A single arginine projects from the β-sheet of a glutaredoxin from an unclassified Methanothrix, beside a glycine-rich turn and a patch of nonpolar side chains. This site is the target of a 123-residue nanobody.

Target sequence: MQACHGSPGMADLIRIYTRPQCIDSEKIKAALQEQNWTFTELSWDDHFADISTDLRLAGKITEPSDLVSPVIRAGGVWITSCEARRLWLK

Starting nanobody sequence: QVQLVESGGGLAKPGGSLRLSCVATGTLFSESNVGWYRQAPGKDRELVAEIEPNGIPNYADSVKGRFTISRDDAKNAVYLQMSDLKSEDTAVYYCNIVRLYSDGGIYSLNLYWGQGTRVTVSS

Predicted starting complex, target first:
């Protein structure tokens, strides 16, 4: 169930980290747009070290090779590609 | 129905202190990430501080050492103690709750905002 979204100025709350030529990144972005989520897109490659560290500390991955694009940060919560597919793609 | 009510805003002088409170109803507060964001006139909303269910806080660089976030799960409340206030801290402050939750393989992301409390710092 989707909670109520805020207006303009909420971009920093939802961030999606994507890679070029990634089918899942494009599908999830399209689903976010269709479902009227406001988000900021950031480069996975530019942020890989931070993503890897934070998702490991959050217990979402064990090793960097477990990372799959995209990942999403919603407020203070990391959302993996698998979780995002369940949330937005069914 | 989830409601978040912020309070504690007001007028302060530079160097002064304020304590913001946010009380939530209708949610699993103890399992949620909770935070404070602020929005100054003509600017985008920005993170100020957030605190995980396990009590680990995170602060924006601009407020580190001056602001302290805390939570009281028994009262469904999050607080922001603001000290050494500066004119650039003037903004509307918003409480936010985020919870990623799954039940029977069905995932939900609960994201809620309060209506805000105004903080003005002026000499």
């Amino acid at each position: 169930m989707q909670a109520c979204h805020g207006s303009p100025g909420m971009a920093d709350l939802i961030r999606i980290y994507t890679r070029p030529q990634c089918i899942d990144s494009e599908k999830i972005k399209a689903a976010l747009q269709e479902q009227n989520w406001t988000f900021t897109e950031l480069s996975w490659d530019d942020h890989f070290a931070d993503i890897s560290t934070d998702l490991r500390l959050a217990g979402k991955i064990t090793e960097p090779s477990d990372l799959v694009s995209p990942v999403i940060r919603a407020g203070g919560v990391w959302i993996t590609s698998c979780e995002a597919r369940r949330l937005w793609l069914k | 129905q989830v409601q978040l009510v912020e309070s504690g805003g007001g007028l302060a002088k530079p160097g002064g202190s304020l304590r913001l409170s946010c009380v939530a109803t209708g949610t699993l507060f103890s399992e949620s990430n909770v935070g404070w964001y602020r929005q100054a006139p003509g600017k985008d909303r920005e993170l100020v501080a957030e605190i995980e269910p396990n009590g680990i806080p995170n602060y924006a660089d601009s407020v580190k050492g001056r602001f302290t976030i805390s939570r009281d799960d028994a009262k469904n409340a999050v607080y922001l103690q603001m000290s050494d206030l500066k004119s650039e801290d003037t903004a509307v402050y918003y409480c936010n709750i985020v919870r990623l939750y799954s039940d029977g393989g069905i995932y939900s992301l609960n994201l809620y905002w309060g209506q805000g409390t105004r903080v003005t710092v002026s000499s």

Residues are numbered sequentially along each chain, not by an antibody convention. Every structure, and every gain, loss or tie, is a computational estimate rather than a measurement.

In the starting model, the binder's CDR3 lies across target V77, I79, W37 and the helix carrying E83, R86, L87 and W88. Binder E50 in CDR2 forms a salt bridge with the arginine, target R73, while framework residues Y37 and W113 rest on target L13. Each candidate is built on and compared with the baseline, the best design up to that point.

## Candidate 1: V98M and Y112A

The binder is modified through V98M and Y112A, both in CDR3, and its predicted affinity falls sharply. In the baseline, V98 lies against target G75 and V77, and Y112 against target A3. The candidate has no reliable placement on the target, and the loss cannot be assigned to either mutation alone.

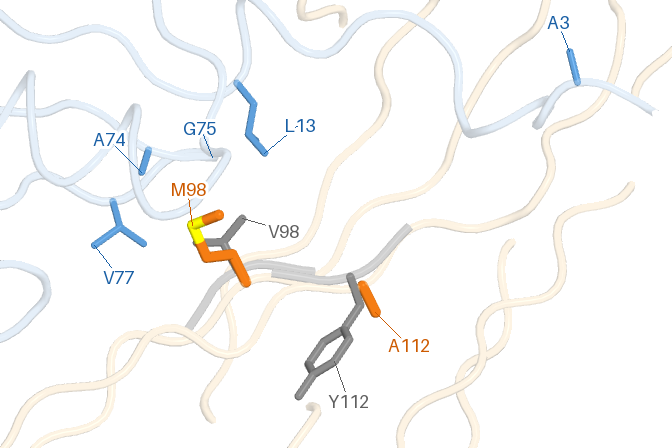
V98M and Y112A near target A3, G75 and V77, with old side chains in gray, new ones in orange and target residues in blue. The close-ups each come from a single predicted structure, whose polar contacts are dashed; the text counts only contacts that most of the models share.

## Candidate 2: L111Y

When L111Y is modeled, the complex is destabilized. CDR3 residue L111 normally meets target L13, whereas the tyrosine variant has no well-defined binding mode. A larger ring with a polar tip may fit this nonpolar spot poorly.

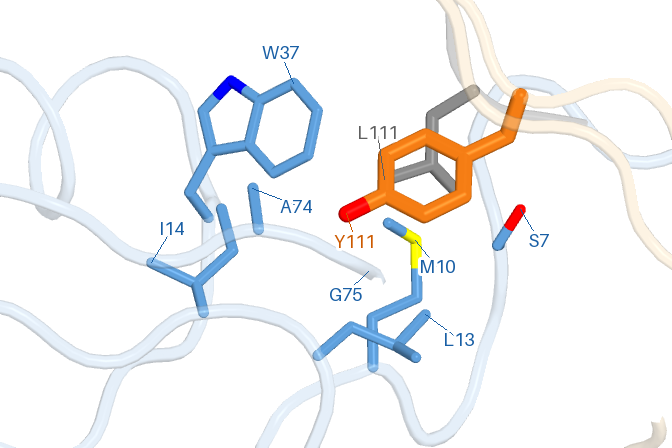
L111Y beside target M10, L13, I14 and W37.

## Candidate 3: L111R

The predicted outcome for L111R, relative to the baseline, is a large loss. The leucine contact with target L13 again gives way to an uncertain arrangement. Arginine is long and charged, so together with the tyrosine result this suggests a preference for a compact hydrocarbon side chain.

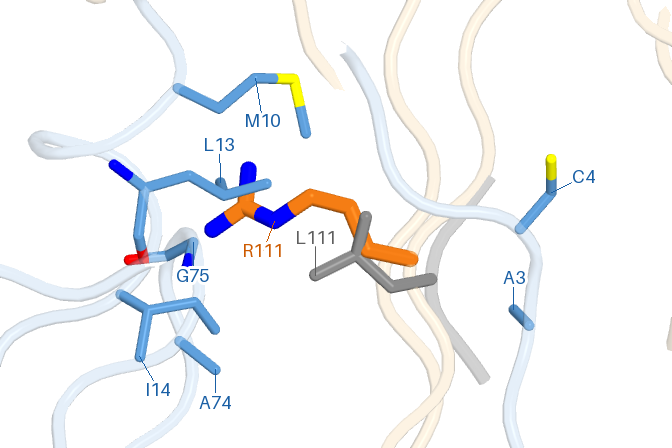
L111R, laid onto the earlier design's pose, near target M10, L13 and I14.

## Candidate 4: N33S

For N33S, the predicted binding outlook is positive. In CDR1, asparagine leans on target V77, while serine sits against target G76 and hydrogen-bonds to its backbone. Binder E50 also gains packing on G76, E52 gains a salt bridge with target R73, and N54 bonds to the backbone of target L57, although framework R45 leaves target G9. The smaller side chain plausibly lets CDR1 and CDR2 settle closer to the glycine turn. N33S enters the baseline.

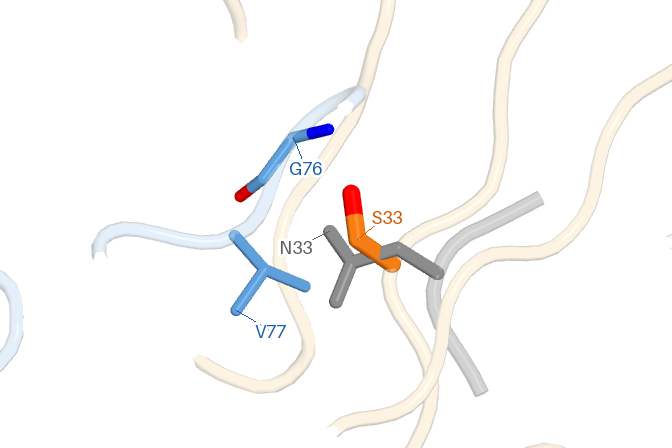
N33S beside target G76 and V77.

## Candidate 5: L100I

With L100I in CDR3, predicted affinity drops steeply. Leucine reaches the target helix at E83 and L87, whereas isoleucine contacts the strand residues V77 and I79. The two side chains are equal in size and similarly nonpolar, so shape is the likely cause: branching nearer the backbone appears to cost the reach to the helix.

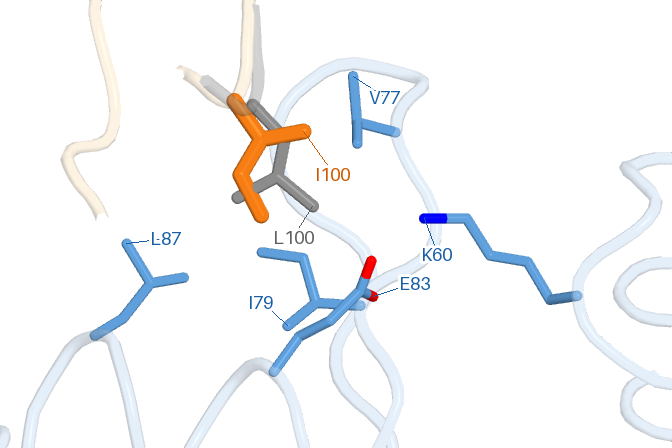
L100I among target V77, I79, E83 and L87.

## Candidate 6: L109M and N110V

Modeling L109M with N110V strongly destabilizes the complex. In CDR3, L109 occupies a hydrophobic pocket formed by target W37, A74, I79, L87 and W88, while N110 has no persistent target contact. The candidate cannot be positioned with confidence. Flexible methionine may fill the pocket less well, but valine could also disturb the loop.

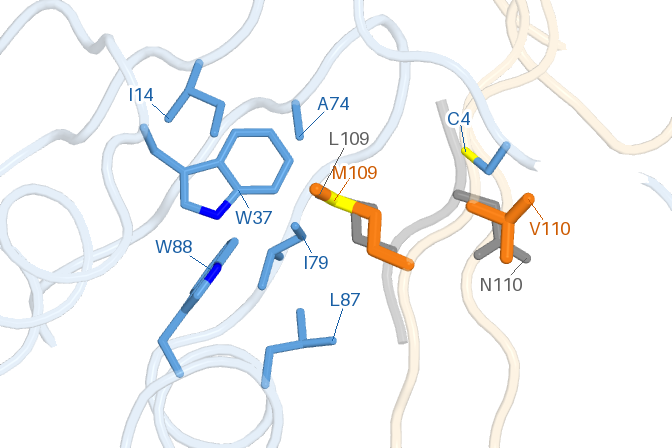
L109M and N110V near target W37, A74, I79, L87 and W88.

## Candidate 7: Y107G

Against the baseline, Y107G is a large predicted loss. The CDR3 tyrosine covers target E83, R86 and L87, and with glycine no dependable complex emerges. Removing the side chain probably both uncovers this face of the helix and loosens the loop.

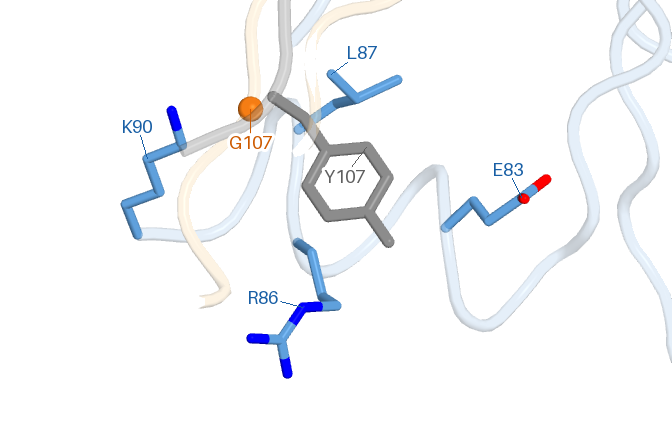
Y107G beside target E83, R86 and L87.

## Candidate 8: S33R

The computed outlook for S33R is negative. Arginine still touches target G76 but lacks serine's hydrogen bond, and the binder shifts. Binder Y37 trades target L13 for backbone bonds to G75 and G76, and binder Y94 meets target M10, but binder E50 loses both its R73 salt bridge and its G76 hydrogen bond. The long side chain seems to displace the binder from its preferred polar contacts.

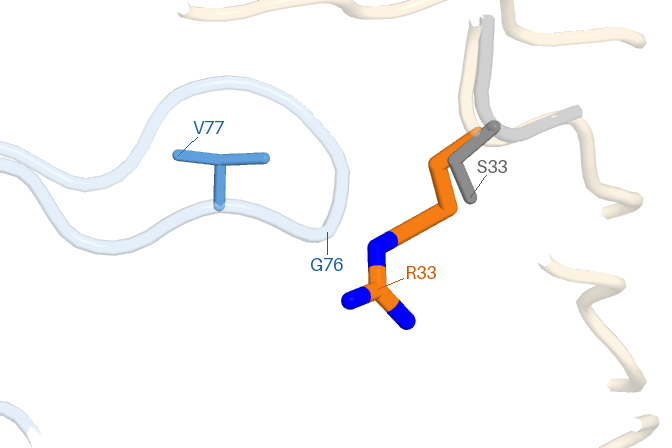
S33R near target G76 and V77, with the old binder laid onto the new pose.

## Candidate 9: L100N

Introducing L100N greatly lowers predicted affinity. Leucine's packing on target E83 and L87 is lost to a model with no settled orientation. Asparagine branches as leucine does but is polar, so this result and L100I together suggest that both shape and hydrophobicity matter here.

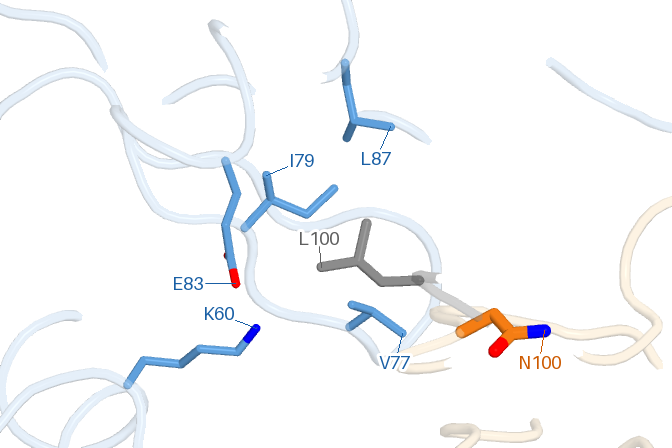
L100N, laid onto the earlier design's pose, near target V77, E83 and L87.

## Candidate 10: V98N

When V98N is modeled, the complex is greatly destabilized. Valine now rests on target A74 and V77, and the asparagine variant has no trustworthy fit. An amide would probably shed water there without finding good partners. The earlier candidate containing methionine is also consistent with a need for a small nonpolar residue.

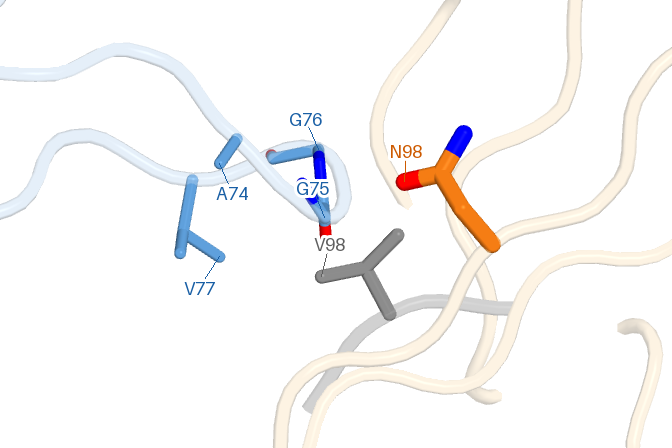
V98N beside target A74, G75, G76 and V77.

## Candidate 11: L109A

The computed outcome for L109A is a large loss. Leucine fills the pocket lined by target W37, A74, I79, L87 and W88, whereas the alanine variant's placement is unresolved. A methyl group would leave most of that space empty. This single mutation supports the view that L109 anchors CDR3.

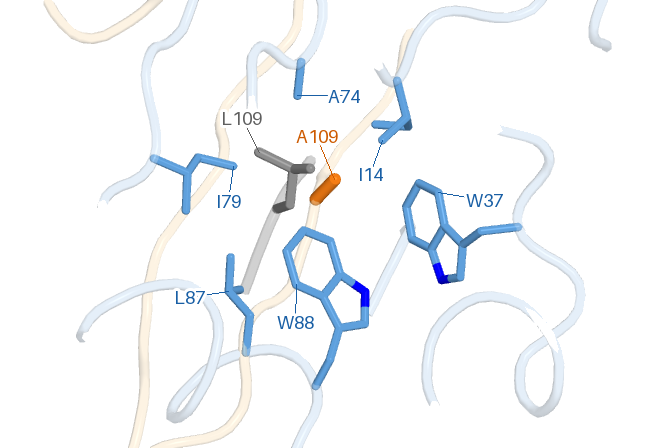
L109A, laid onto the earlier design's pose, near target W37, I79, L87 and W88.

## Candidate 12: N96E

N96E has an unfavorable predicted binding outlook. At the base of CDR3, asparagine only grazes target L13, while glutamate presses against it. Binder L111 gains contact with target M10, but binder L109 loses target A74. The longer side chain may disturb the seating of the loop, and it brings a charge up to a nonpolar residue.

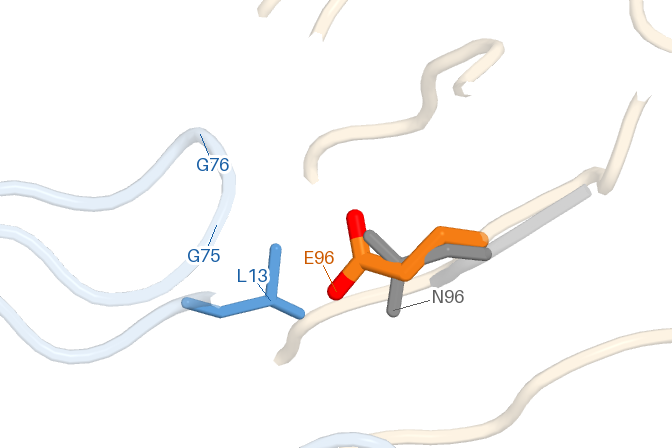
N96E near target L13, G75 and G76.

## Candidate 13: I56F and Y112N

The binder is changed through I56F and Y112N, and its predicted affinity falls markedly. I56 in CDR2 contacts target L57, while Y112 in CDR3 has no lasting target contact in this baseline. The model of the candidate is too uncertain to show new contacts. Crowding by phenylalanine and loss of the tyrosine's support for the loop are both possible explanations.

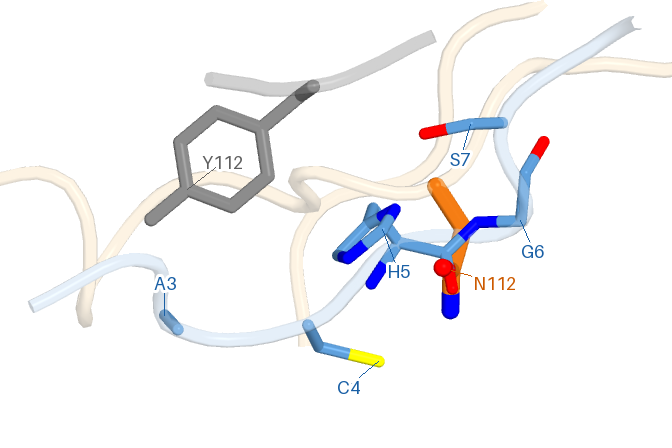
Y112N, laid onto the earlier design's pose, near target A3, C4 and H5.

## Candidate 14: N96F

The modeled complex is less stable with N96F. Asparagine's glancing contact with target L13 is replaced by a ring against target G75. Meanwhile, binder E52 loses its salt bridge to target R73, and binder N54 and I56 both release target L57. Glutamate and phenylalanine are each larger than asparagine, which suggests that added bulk here costs contacts elsewhere.

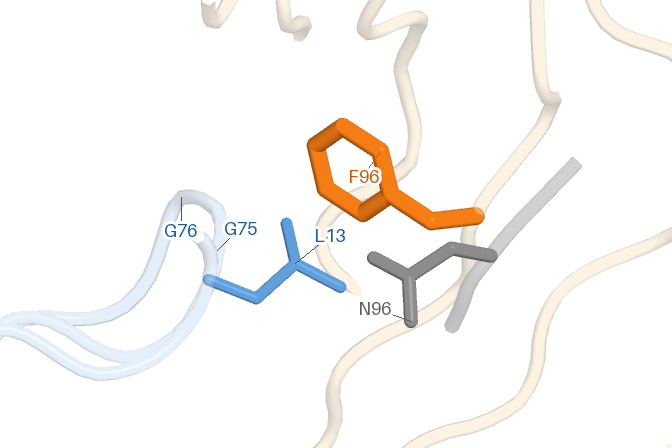
N96F near target L13, G75 and G76.

## Candidate 15: Y107L

Compared with the baseline, Y107L is a predicted gain. Leucine covers the same target residues as tyrosine: E83, R86 and L87. Binder R45 regains target G9 and binder P53 meets target V77, while E50 loses its packing on target G76 and I56 leaves target L57. These exchanges do not clearly explain the gain, but the position appears to need nonpolar bulk rather than a ring. Y107L joins N33S in the baseline.

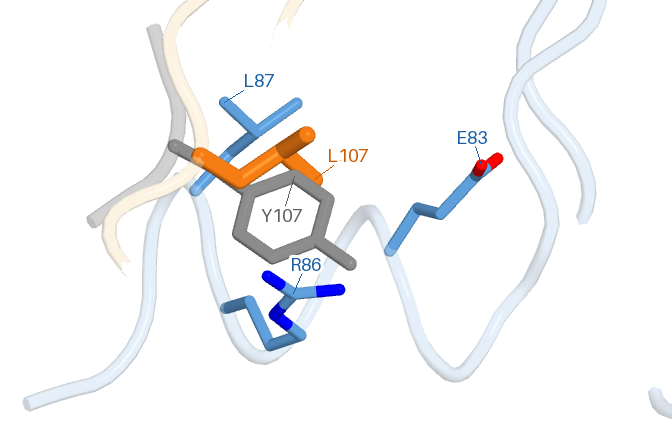
Y107L beside target E83, R86 and L87.

## Candidate 16: S33Y and E52L

For S33Y with E52L, the computed outlook is negative. Tyrosine spreads over target G75, G76 and V77 without serine's hydrogen bond. Leucine in CDR2 gives up glutamate's salt bridge to target R73 and only brushes G76. As the binder shifts, L111 reaches target I14, but E50 loses its bond to target G76, and R45 and P53 lose target G9 and V77. The added packing seems not to repay the lost polar contacts, although the two mutations cannot be separated.

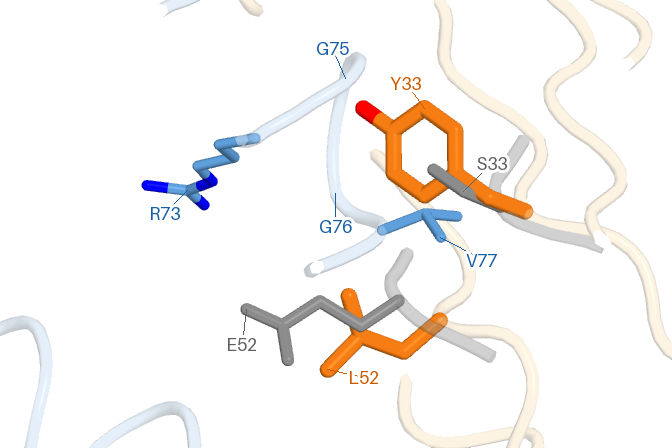
S33Y and E52L near target R73, G75, G76 and V77.

## Candidate 17: L107K and Y112E

With L107K and Y112E, predicted affinity declines. Lysine keeps leucine's contacts with target E83, R86 and L87 and adds a salt bridge to E83. Neither tyrosine nor glutamate at binder position 112 steadily engages the target. The contacts do not account for the loss, which could reflect lysine's proximity to target R86 or an indirect effect of Y112E.

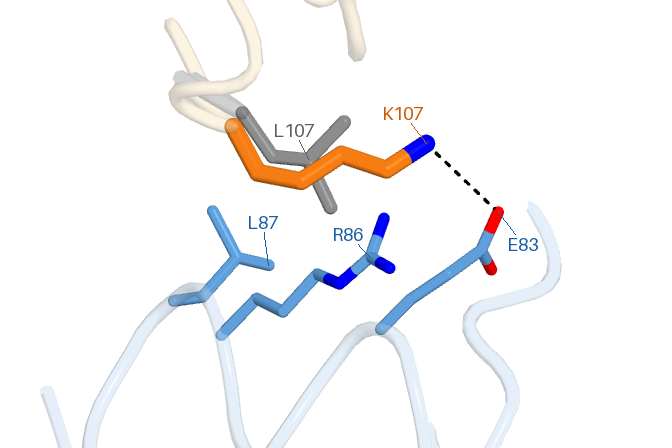
L107K beside target E83, R86 and L87.

## Candidate 18: N54T

When N54T is modeled, the stability of the complex is essentially unaffected. Both side chains at this CDR2 position merely skim target L57 and A58, and binder R45 loses target G9 at no evident cost. The position appears peripheral in this baseline, which retains asparagine.

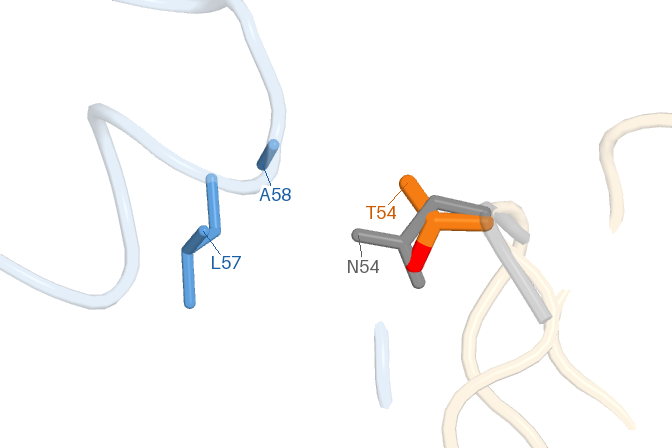
N54T near target L57 and A58.

## Candidate 19: S108R and L111I

The predicted outcome for S108R with L111I, both in CDR3, is a gain over the baseline. Arginine, like serine, scarcely reaches target L87. Isoleucine keeps leucine's contacts with target L13 and W37, while binder R45 loses its packing on target G9. The contacts do not explain the improvement, and neither mutation is tested alone. Both are carried forward.

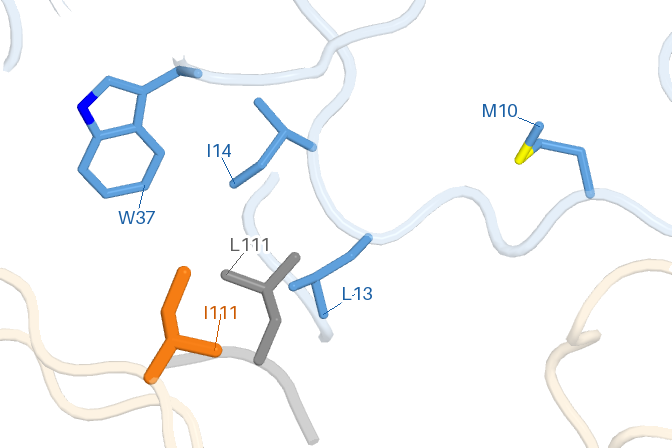
L111I among target M10, L13, I14 and W37.

## The resulting design

Candidate 19 is the best design overall. It carries N33S, Y107L, S108R and L111I, has a confidently modeled interface, and is predicted to bind far better than the starting nanobody.

Final nanobody sequence: QVQLVESGGGLAKPGGSLRLSCVATGTLFSESSVGWYRQAPGKDRELVAEIEPNGIPNYADSVKGRFTISRDDAKNAVYLQMSDLKSEDTAVYYCNIVRLYSDGGILRLNIYWGQGTRVTVSS

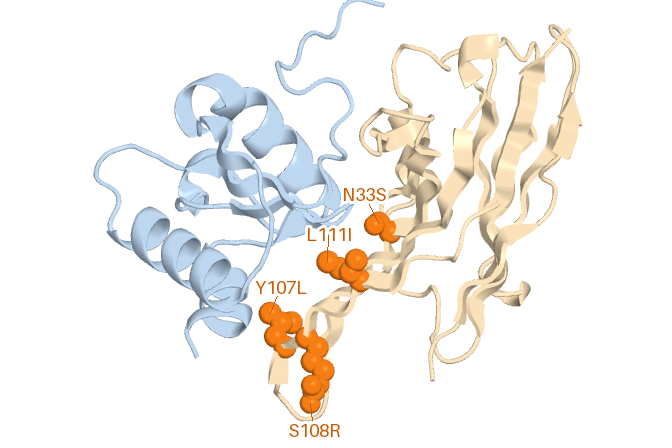
The whole final complex, with the target in pale blue, the binder in pale orange and side chains that differ from the start as orange spheres.

## What the target asks of a binder

The predictions favor a closely fitted, aliphatic CDR3. Binder L109 fills the pocket among target W37, A74, I79, L87 and W88, V98 covers target A74 and V77, and L100 spans target V77 and L87. Binder position 107 does best with leucine against the helix, and position 111 suits leucine or isoleucine against target L13 and W37.

The favored polar contacts center on target R73 and G76. Binder E50 and E52 pair with the arginine, while E50 and a small serine at position 33 hydrogen-bond to the glycine's backbone.

The predictions disfavor larger side chains at binder positions 33 and 96, asparagine at 98 or 100, isoleucine at 100, tyrosine or arginine at 111, and truncation at 107 or 109. Every candidate that replaces binder Y112 also fares worse, though always alongside another mutation, so its role remains open. Overall, the models favor preserving the CDR3 fit and the R73 salt bridges over adding bulk or charge to the core of the interface.